The target is a pyrin domain-containing protein from Carangaria, and the sequence shown may be one domain of it: MQVSHLLLETLEELVDDDFRTFKWYLATDVLDGCRPIPKSRLDKASRTETVTKMIASYCHEPAVKVTVEILKSMNFNDDAEKLKNRYAENT
The binder we start from is a 64-residue minibinder: QREFIRRFRRRLERASSEDLFRIYRREVERLEEEYDEDDEEFLLLVLDLASEVESIERERRRQQ

Modelled complex:
Amino acid sequence: MQVSHLLLETLEELVDDDFRTFKWYLATDVLDGCRPIPKSRLDKASRTETVTKMIASYCHEPAVKVTVEILKSMNFNDDAEKLKNRYAENT
Amino acid sequence: QREFIRRFRRRLERASSEDLFRIYRREVERLEEEYDEDDEEFLLLVLDLASEVESIERERRRQQ
């Protein structure tokens, strides 16, 4: 399964309020060595557009790692583990 | 389109693993100058470029 689809499915499982929170984390503080995506690029971005912006900024592997860490920060630990495992099956 | 992706892949094949991400980002930045960020063609090209990077990384891991 393509990494873009894994990330999209992950973001689609978030209700709109949680997706808004996810974008907030993406704009404020992410992994060491990864720069946040500016808030102005995220404000009106759909889940699909957000996935593409993450891949454009970070490429596949760091985009997955950033997503896992944000989900953990949101206390969605099961979702974070699910994504991490599905990505490991791709590599 | 196909030729563009093939040329990009050839550049990756000639590059060290440490340079793959930099080459990818440079190409994405060039596309950002030509396309609006919501453009469907831009989105597809970025996904194709990222896929080529992952393909090369996967191949190099298998050879080690």
């Amino acid at each position: 399964m393509q990494v873009s689809h894994l990330l999209l499915e992950t973001l689609e499982e978030l209700v709109d309020d949680d997706f808004r929170t996810f974008k907030w984390y993406l704009a404020t503080d992410v992994l060491d060595g990864c720069r946040p995506i500016p808030k102005s690029r995220l404000d009106k971005a759909s889940r699909t557009e957000t996935v593409t912006k993450m891949i454009a900024s970070y490429c596949h592997e760091p985009a997955v790692k950033v997503t896992v860490e944000i989900l953990k920060s949101m206390n969605f630990n099961d979702d974070a583990e699910k994504l991490k495992n599905r990505y490991a099956e791709n590599t | 389109q196909r030729e563009f992706i093939r040329r990009f892949r050839r550049r990756l094949e000639r590059a060290s693993s440490e340079d793959l991400f930099r080459i990818y980002r440079r190409e994405v930045e060039r596309l950002e100058e030509e396309y609006d960020e919501d453009d469907e063609e831009f989105l597809l090209l970025v996904l194709d470029l990222a896929s080529e990077v992952e393909s090369i990384e996967r191949e190099r891991r298998r050879q080690q």
Every structure below is computed, and so is every verdict on binding, which comes from a predicted interface and not from an experiment.

The first round makes one edit to the starting design, serine 51 to glutamine. As long as this edit is included, the binder is predicted to track the reference closely, so the starting design stays the reference. Ser51 sits on the binder's helix 3 and only grazes the target's His60. The model gives no reliable placement for Gln51. A likely reading is that a polar residue at the margin of the interface can be exchanged for a longer polar one at little cost.

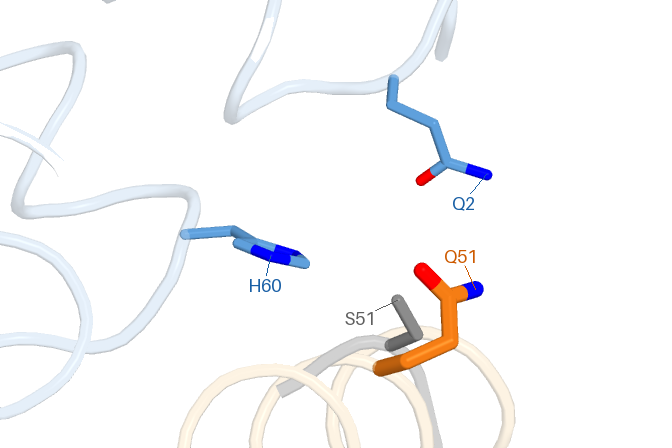
Serine 51 to glutamine in close-up, with the old side chain in gray, the new one in orange, and the target's Gln2 and His60 in blue. Throughout, dashed lines are the polar contacts of just the one model drawn; only those that persist from model to model count as bonds in the text.

The next round tries arginine 58 to glutamate, near the end of helix 3. After this edit, the binder is predicted to bind more loosely, by a plain margin, and the reference is unchanged. Arg58 has only a slight contact with the target's Asn90, and Glu58 cannot be placed with confidence. The edit turns a positive charge into a negative one, which may matter here, but so thin a contact does not really explain the predicted loss.

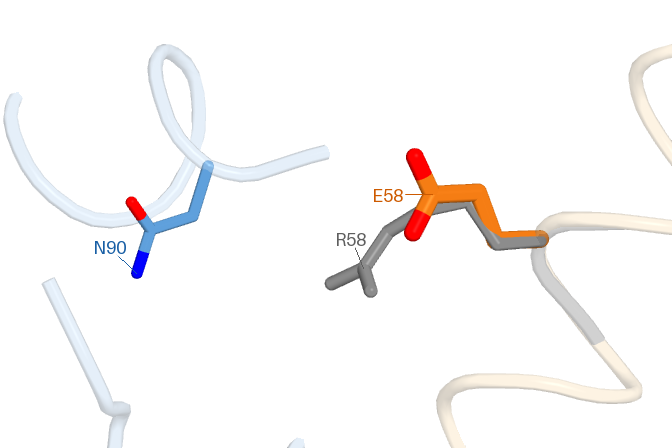
Arginine 58 to glutamate, with the variant laid onto the earlier design's pose and the target's Asn90 shown.

Now phenylalanine 21 to tryptophan, on helix 2. Binding strength for this variant is predicted to be lower than for the reference, so Phe21 stays. In the reference, Phe21 rests against the target's Tyr58, one aromatic ring beside another. Tryptophan is also aromatic, but larger, and the model does not settle on a position for it. Perhaps the extra bulk fits poorly at this spot.

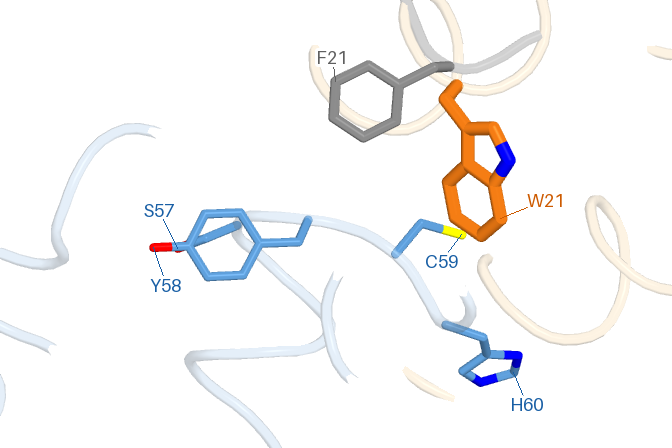
Phenylalanine 21 to tryptophan, with the variant laid onto the earlier design's pose and the target's Ser57, Tyr58, Cys59 and His60 shown.

The following round shortens a side chain at the start of helix 3: leucine 43 to alanine. In our computational screen, this edit is predicted to strengthen binding, and by a large margin. The design with Ala43 becomes the reference. Both side chains lie against the target's Thr52, so the list of contacts does not change. What changes is size, and the inference is that a small residue sits more comfortably against Thr52 than leucine does.

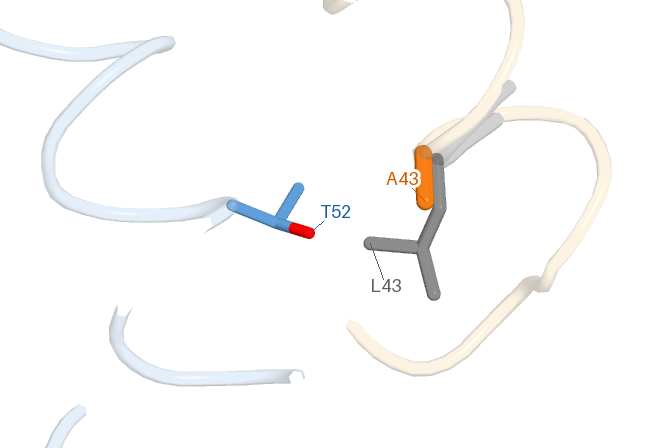
Leucine 43 to alanine, shown with the target's Thr52.

On the same helix, the next edit is alanine 50 to glutamate. In this model, it appears to leave the binder much worse at binding the target, and the reference stands. Ala50 packs against the target's His60. Glutamate is larger and carries a negative charge, and its pose is uncertain. The small methyl group of alanine probably suits a place with little room to spare.

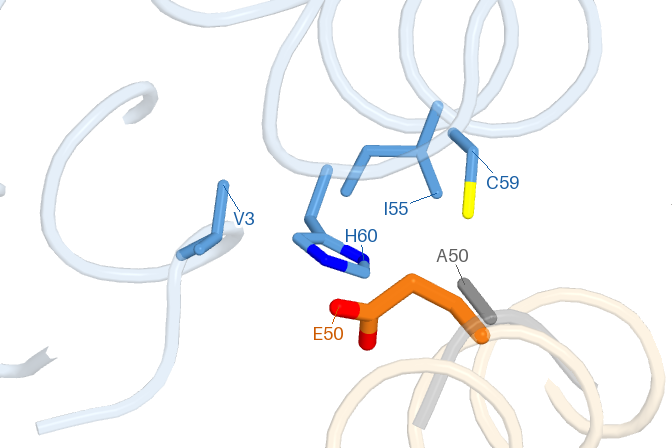
Alanine 50 to glutamate, shown with the target's Val3, Ile55, Cys59 and His60.

This round makes two edits together: tyrosine 24 to isoleucine on helix 2, and aspartate 38 to arginine in the loop between helices 2 and 3. As long as both are included, the binder is predicted to underperform the reference by far, so neither is kept. Tyr24 hydrogen-bonds through its side chain to the backbone of the target's Ile55 and packs on Ala56 and Cys59. Asp38 lies near the target's Glu49, a like charge. Neither new residue is placed reliably. Isoleucine's side chain cannot form a hydrogen bond, which may account for part of the drop, but the pair was tested only as a pair.

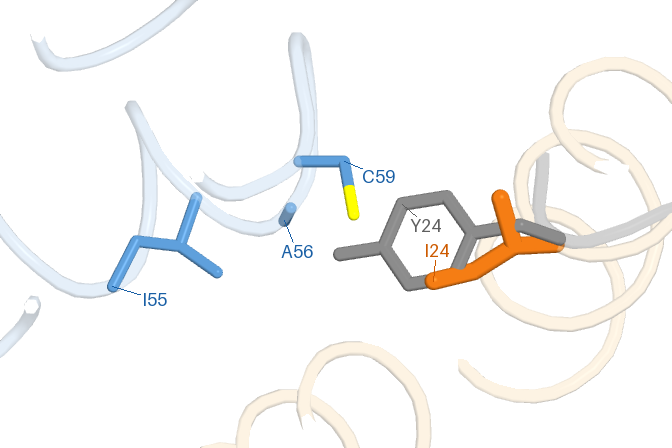
Tyrosine 24 to isoleucine, with the variant laid onto the earlier design's pose and the target's Ile55, Ala56 and Cys59 shown.

Next comes glutamate 54 to aspartate, on helix 3. After this edit, the binder is predicted to bind more tightly, by a plain margin, and the Asp54 design becomes the reference. Glu54 hydrogen-bonds to the target's His60 and packs on it, and Asp54 does both as well. The charge is the same and the side chain is shorter. The contacts do not explain the gain, though a shorter acid may simply fit better beside His60.

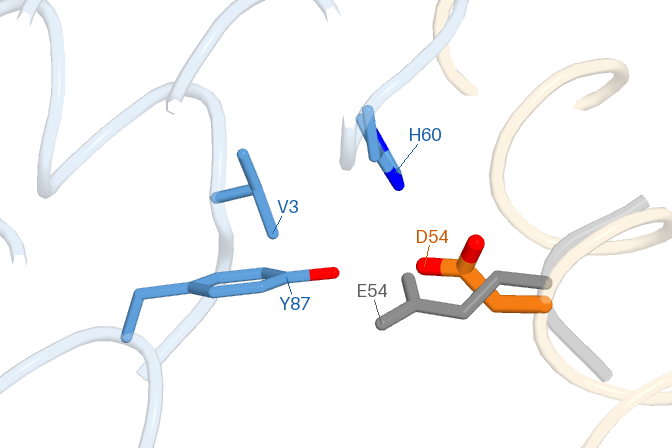
Glutamate 54 to aspartate, shown with the target's Val3, His60 and Tyr87.

Positions 24 and 38 come up again, this time as tyrosine 24 to tryptophan and aspartate 38 to tyrosine. Binding strength for this variant is predicted to be far lower than for the reference, which does not change. Tyr24 still bonds to the backbone of Ile55 and packs on Cys59. Asp38, besides sitting near Glu49, now forms a salt bridge with the target's Lys53. Neither replacement has a trustworthy pose. Tyrosine at 38 has no negative charge to offer Lys53, and tryptophan at 24 is bulkier than tyrosine. Either could contribute, and this round cannot say which does.

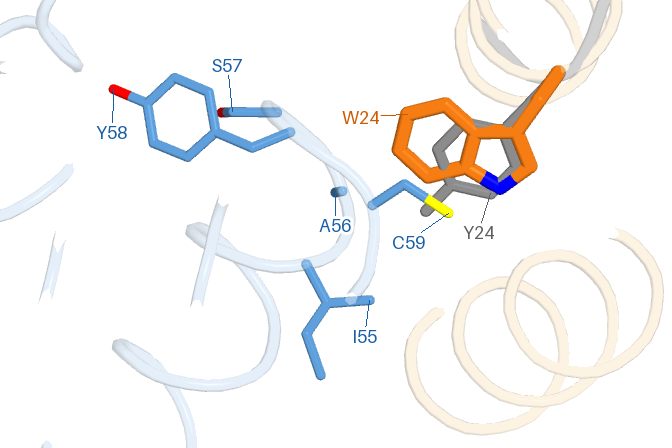
Tyrosine 24 to tryptophan, shown with the target's Ile55, Ala56, Ser57, Tyr58 and Cys59.

Serine 51 to glutamine returns, now tested on a reference that carries Ala43 and Asp54. In our computational screen, the edit is predicted to leave binding unchanged, and the reference keeps Ser51. This time Gln51 does have a modelled position, and it touches His60 as lightly as Ser51 does. With so little contact before or after, a result near neutral is easy to accept.

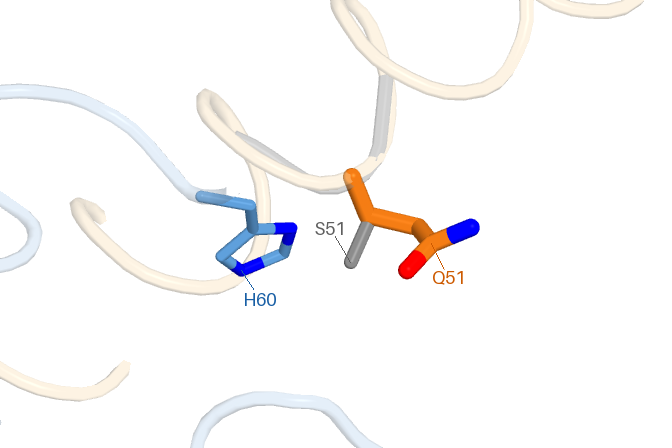
Serine 51 to glutamine on the updated reference, shown with the target's His60.

Two edits follow, one on each side of the loop: arginine 25 to glutamate on helix 2, and phenylalanine 42 to leucine on helix 3. In this model, the pair appears to leave the binder much worse at binding the target, and it is set aside. The side chain of Arg25 hydrogen-bonds to the backbone of the target's Ala56 and packs on Ser57, while Phe42 packs on Thr52. Neither new side chain has a clear pose. The first edit reverses a charge and the second removes an aromatic ring, so both are plausible causes that remain tangled together.

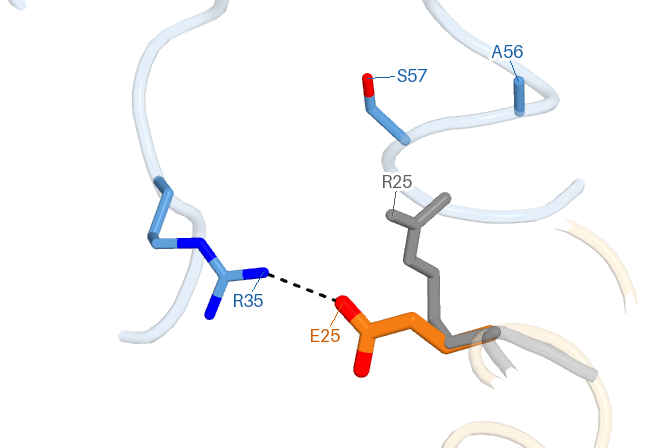
Arginine 25 to glutamate, shown with the target's Arg35, Ala56 and Ser57.

Another pair: tyrosine 24 to isoleucine, with phenylalanine 42 to tryptophan. As long as both are included, the binder is predicted to fall far short of the reference, which stays as it is. The contacts at stake are Tyr24's hydrogen bond to the backbone of Ile55, its packing on Cys59, and Phe42's packing on Thr52. The model places neither Ile24 nor Trp42 with confidence. Isoleucine again lacks the polar group that tyrosine brings, and tryptophan is larger than phenylalanine, but the blame cannot be divided.

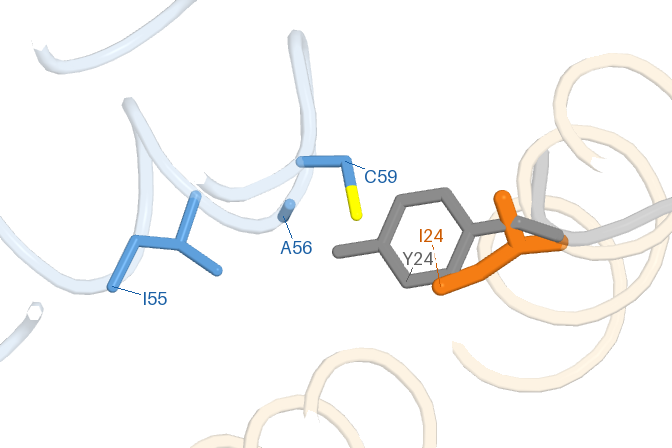
Tyrosine 24 to isoleucine on the updated reference, with the variant laid onto the earlier design's pose and the target's Ile55, Ala56 and Cys59 shown.

Helix 3 takes both edits of the next round, phenylalanine 42 to histidine and alanine 50 to tryptophan. After these edits, the binder is expected to bind far more loosely, and the reference holds. Phe42 lies on Thr52, and Ala50 lies on His60. Histidine is a smaller and more polar ring than phenylalanine, and tryptophan is far bulkier than alanine. Both poses are uncertain. The bulk at 50 is a reasonable suspect, since the larger glutamate was also predicted to do badly there, but this round does not isolate it.

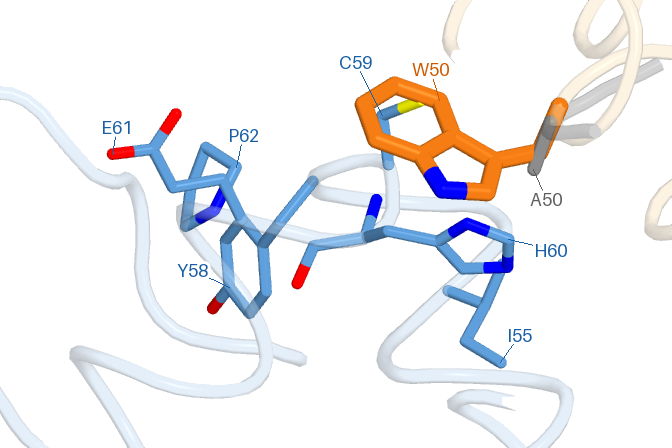
Alanine 50 to tryptophan, with the variant laid onto the earlier design's pose and the target's Ile55, Tyr58, Cys59, His60, Glu61 and Pro62 shown.

Back on helix 2, the edit is phenylalanine 21 to serine. Binding strength for this variant is predicted to be plainly lower than for the reference, so Phe21 remains. Here Phe21 packs on both Tyr58 and Cys59 of the target, and Ser21 keeps no lasting contact with either. Serine is small and polar, so the likely cost is the greasy, aromatic surface that phenylalanine provides.

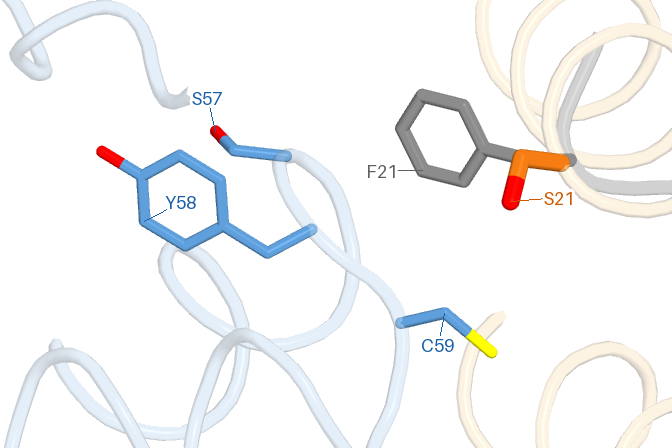
Phenylalanine 21 to serine, shown with the target's Ser57, Tyr58 and Cys59.

Position 51 is tested with a charge: serine 51 to glutamate. In our computational screen, this edit is predicted to leave binding about the same, and Ser51 is kept. Glu51, like Ser51, makes only a faint contact with His60. The side chain is probably too peripheral for its size or charge to count for much.

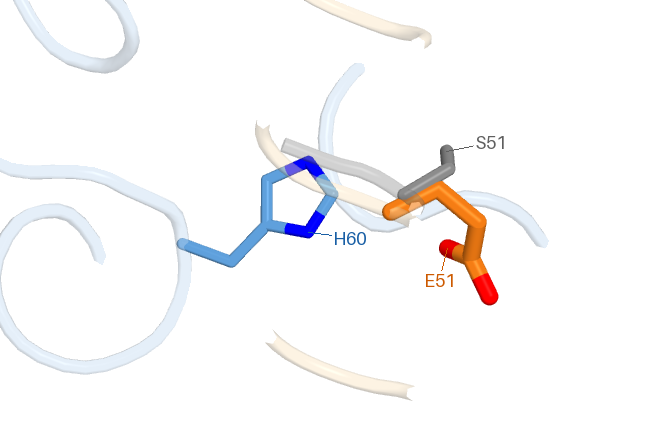
Serine 51 to glutamate, shown with the target's His60.

This round puts back an earlier residue, alanine 43 to leucine. In this model, the edit appears to leave the binder much worse at binding the target, and Ala43 stays. As before, both side chains pack on Thr52, so the contacts alone would not reveal a difference. The result mirrors the earlier exchange at this position, and the same inference fits: leucine is probably too bulky here.

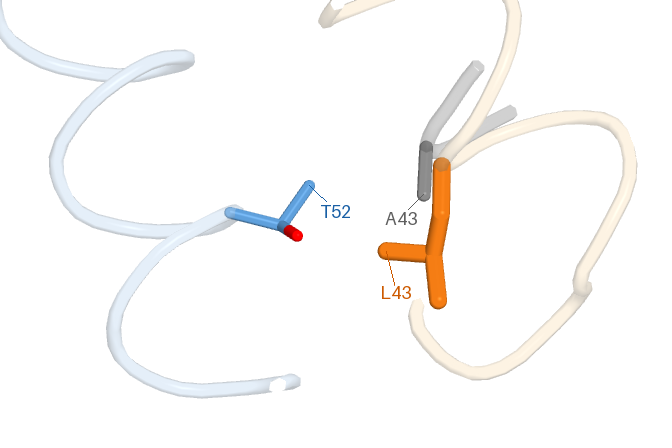
Alanine 43 to leucine, shown with the target's Thr52.

At position 54 the edit is aspartate 54 to leucine. As long as it is included, the binder is predicted to underperform the reference by a wide margin, so Asp54 is retained. Asp54 hydrogen-bonds to His60 and packs on it. Leucine's side chain has no charge and cannot hydrogen-bond, and its pose is unclear. Losing that polar partnership with His60 is the likely reason.

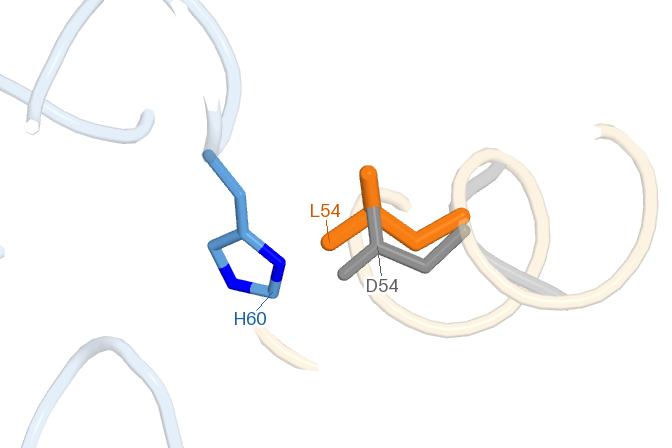
Aspartate 54 to leucine, with the variant laid onto the earlier design's pose and the target's His60 shown.

Two neighbors on helix 3 change together: leucine 47 to asparagine and aspartate 48 to leucine. After these edits, the binder is predicted to bind more tightly, by a plain margin, and the design carrying both becomes the reference. Leu47 packs on the target's Ser4 and Ile55, whereas Asn47 hydrogen-bonds to His60. Residue 48 has no steady contact with the target in either form. The new polar contact may help, but the pair alone cannot show how the credit is shared.

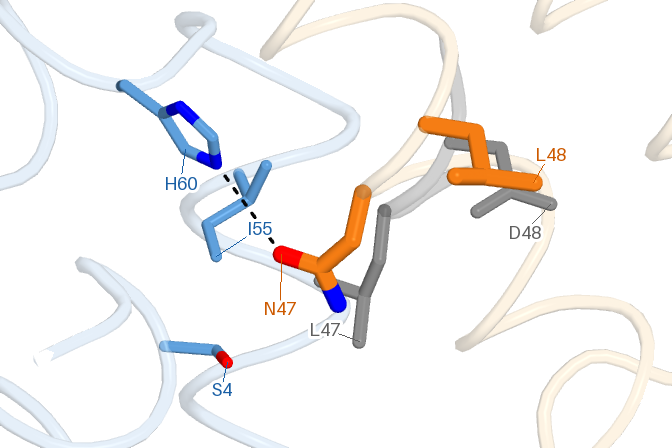
Leucine 47 to asparagine and aspartate 48 to leucine, shown with the target's Ser4, Ile55 and His60.

The next round separates that pair by reversing half of it, asparagine 47 to leucine, while Leu48 stays. Binding strength for this variant is predicted to be far lower than for the reference, which keeps Asn47. Leu47 packs on Ser4 and Ile55 again, but the hydrogen bond to His60 goes, and so does Phe21's packing on Ser57 over on helix 2. With Leu48 present, then, Asn47 appears to matter a great deal, probably through its polar contact with His60. Whether Leu48 adds anything of its own is still open.

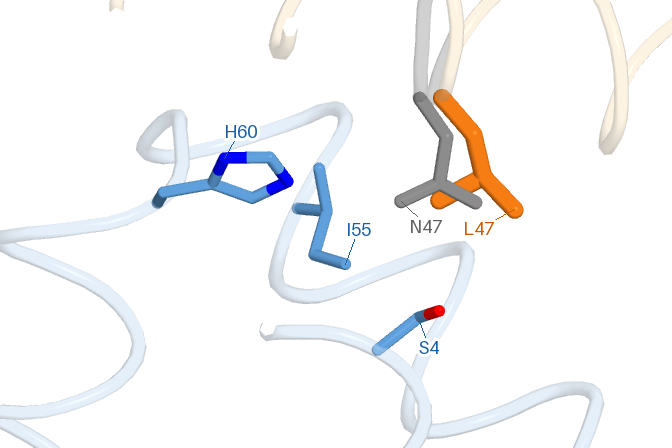
Asparagine 47 to leucine, shown with the target's Ser4, Ile55 and His60.

The best design overall is therefore the one with Ala43, Asn47, Leu48 and Asp54, predicted to bind far better than the starting binder: QREFIRRFRRRLERASSEDLFRIYRREVERLEEEYDEDDEEFALLVNLLASEVDSIERERRRQQ

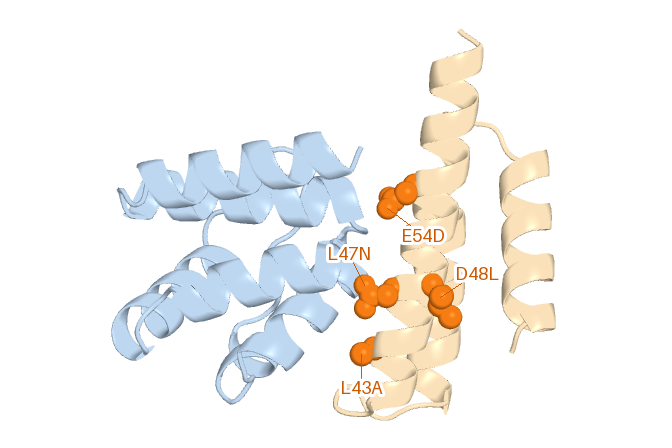
The whole final complex, with the target in pale blue, the binder in pale orange, and the side chains that differ from the start as orange spheres.

What does this target want from a binder? The predictions favor two helices lying against the stretch from Thr52 to His60, each with its own task. On helix 2, position 21 calls for phenylalanine, since both the larger tryptophan and the small, polar serine are predicted to weaken binding. Tyr24 and Arg25 reach the target's backbone at Ile55 and Ala56 with their side chains, and they are best left alone. Every edit to them came with another, however, so their individual weight is unproven.

On helix 3, size and polarity seem to decide most. Position 43 favors alanine over leucine against Thr52, a preference seen in both directions. Position 50 also favors alanine: glutamate alone is predicted to be very costly, and tryptophan did no better in company. His60 rewards polar partners, with a short acid at 54 and, alongside Leu48, asparagine at 47. Leucine is predicted to be a poor choice at either position. Phe42 packs on Thr52 and Ala56 in the final design, and keeping it is the cautious choice, though it too was only ever changed as part of a pair.

Charge deserves attention in the loop. Glu37 pairs with the target's Arg41 and Lys53, an arrangement no round tested. Asp38 sits near the like-charged Glu49, yet replacing it is not shown to help, because both attempts also altered Tyr24. At the edges, position 51 tolerates serine, glutamine or glutamate, so it offers little to gain, while reversing the charge of Arg58 is best avoided even though its contacts do not say why.

In short, the predictions favor keeping the aromatic and hydrogen-bonding residues of helix 2, using small side chains where helix 3 comes close, and meeting His60 with polar groups. They advise against bulk at 43 and 50 and against greasy replacements at 47 and 54.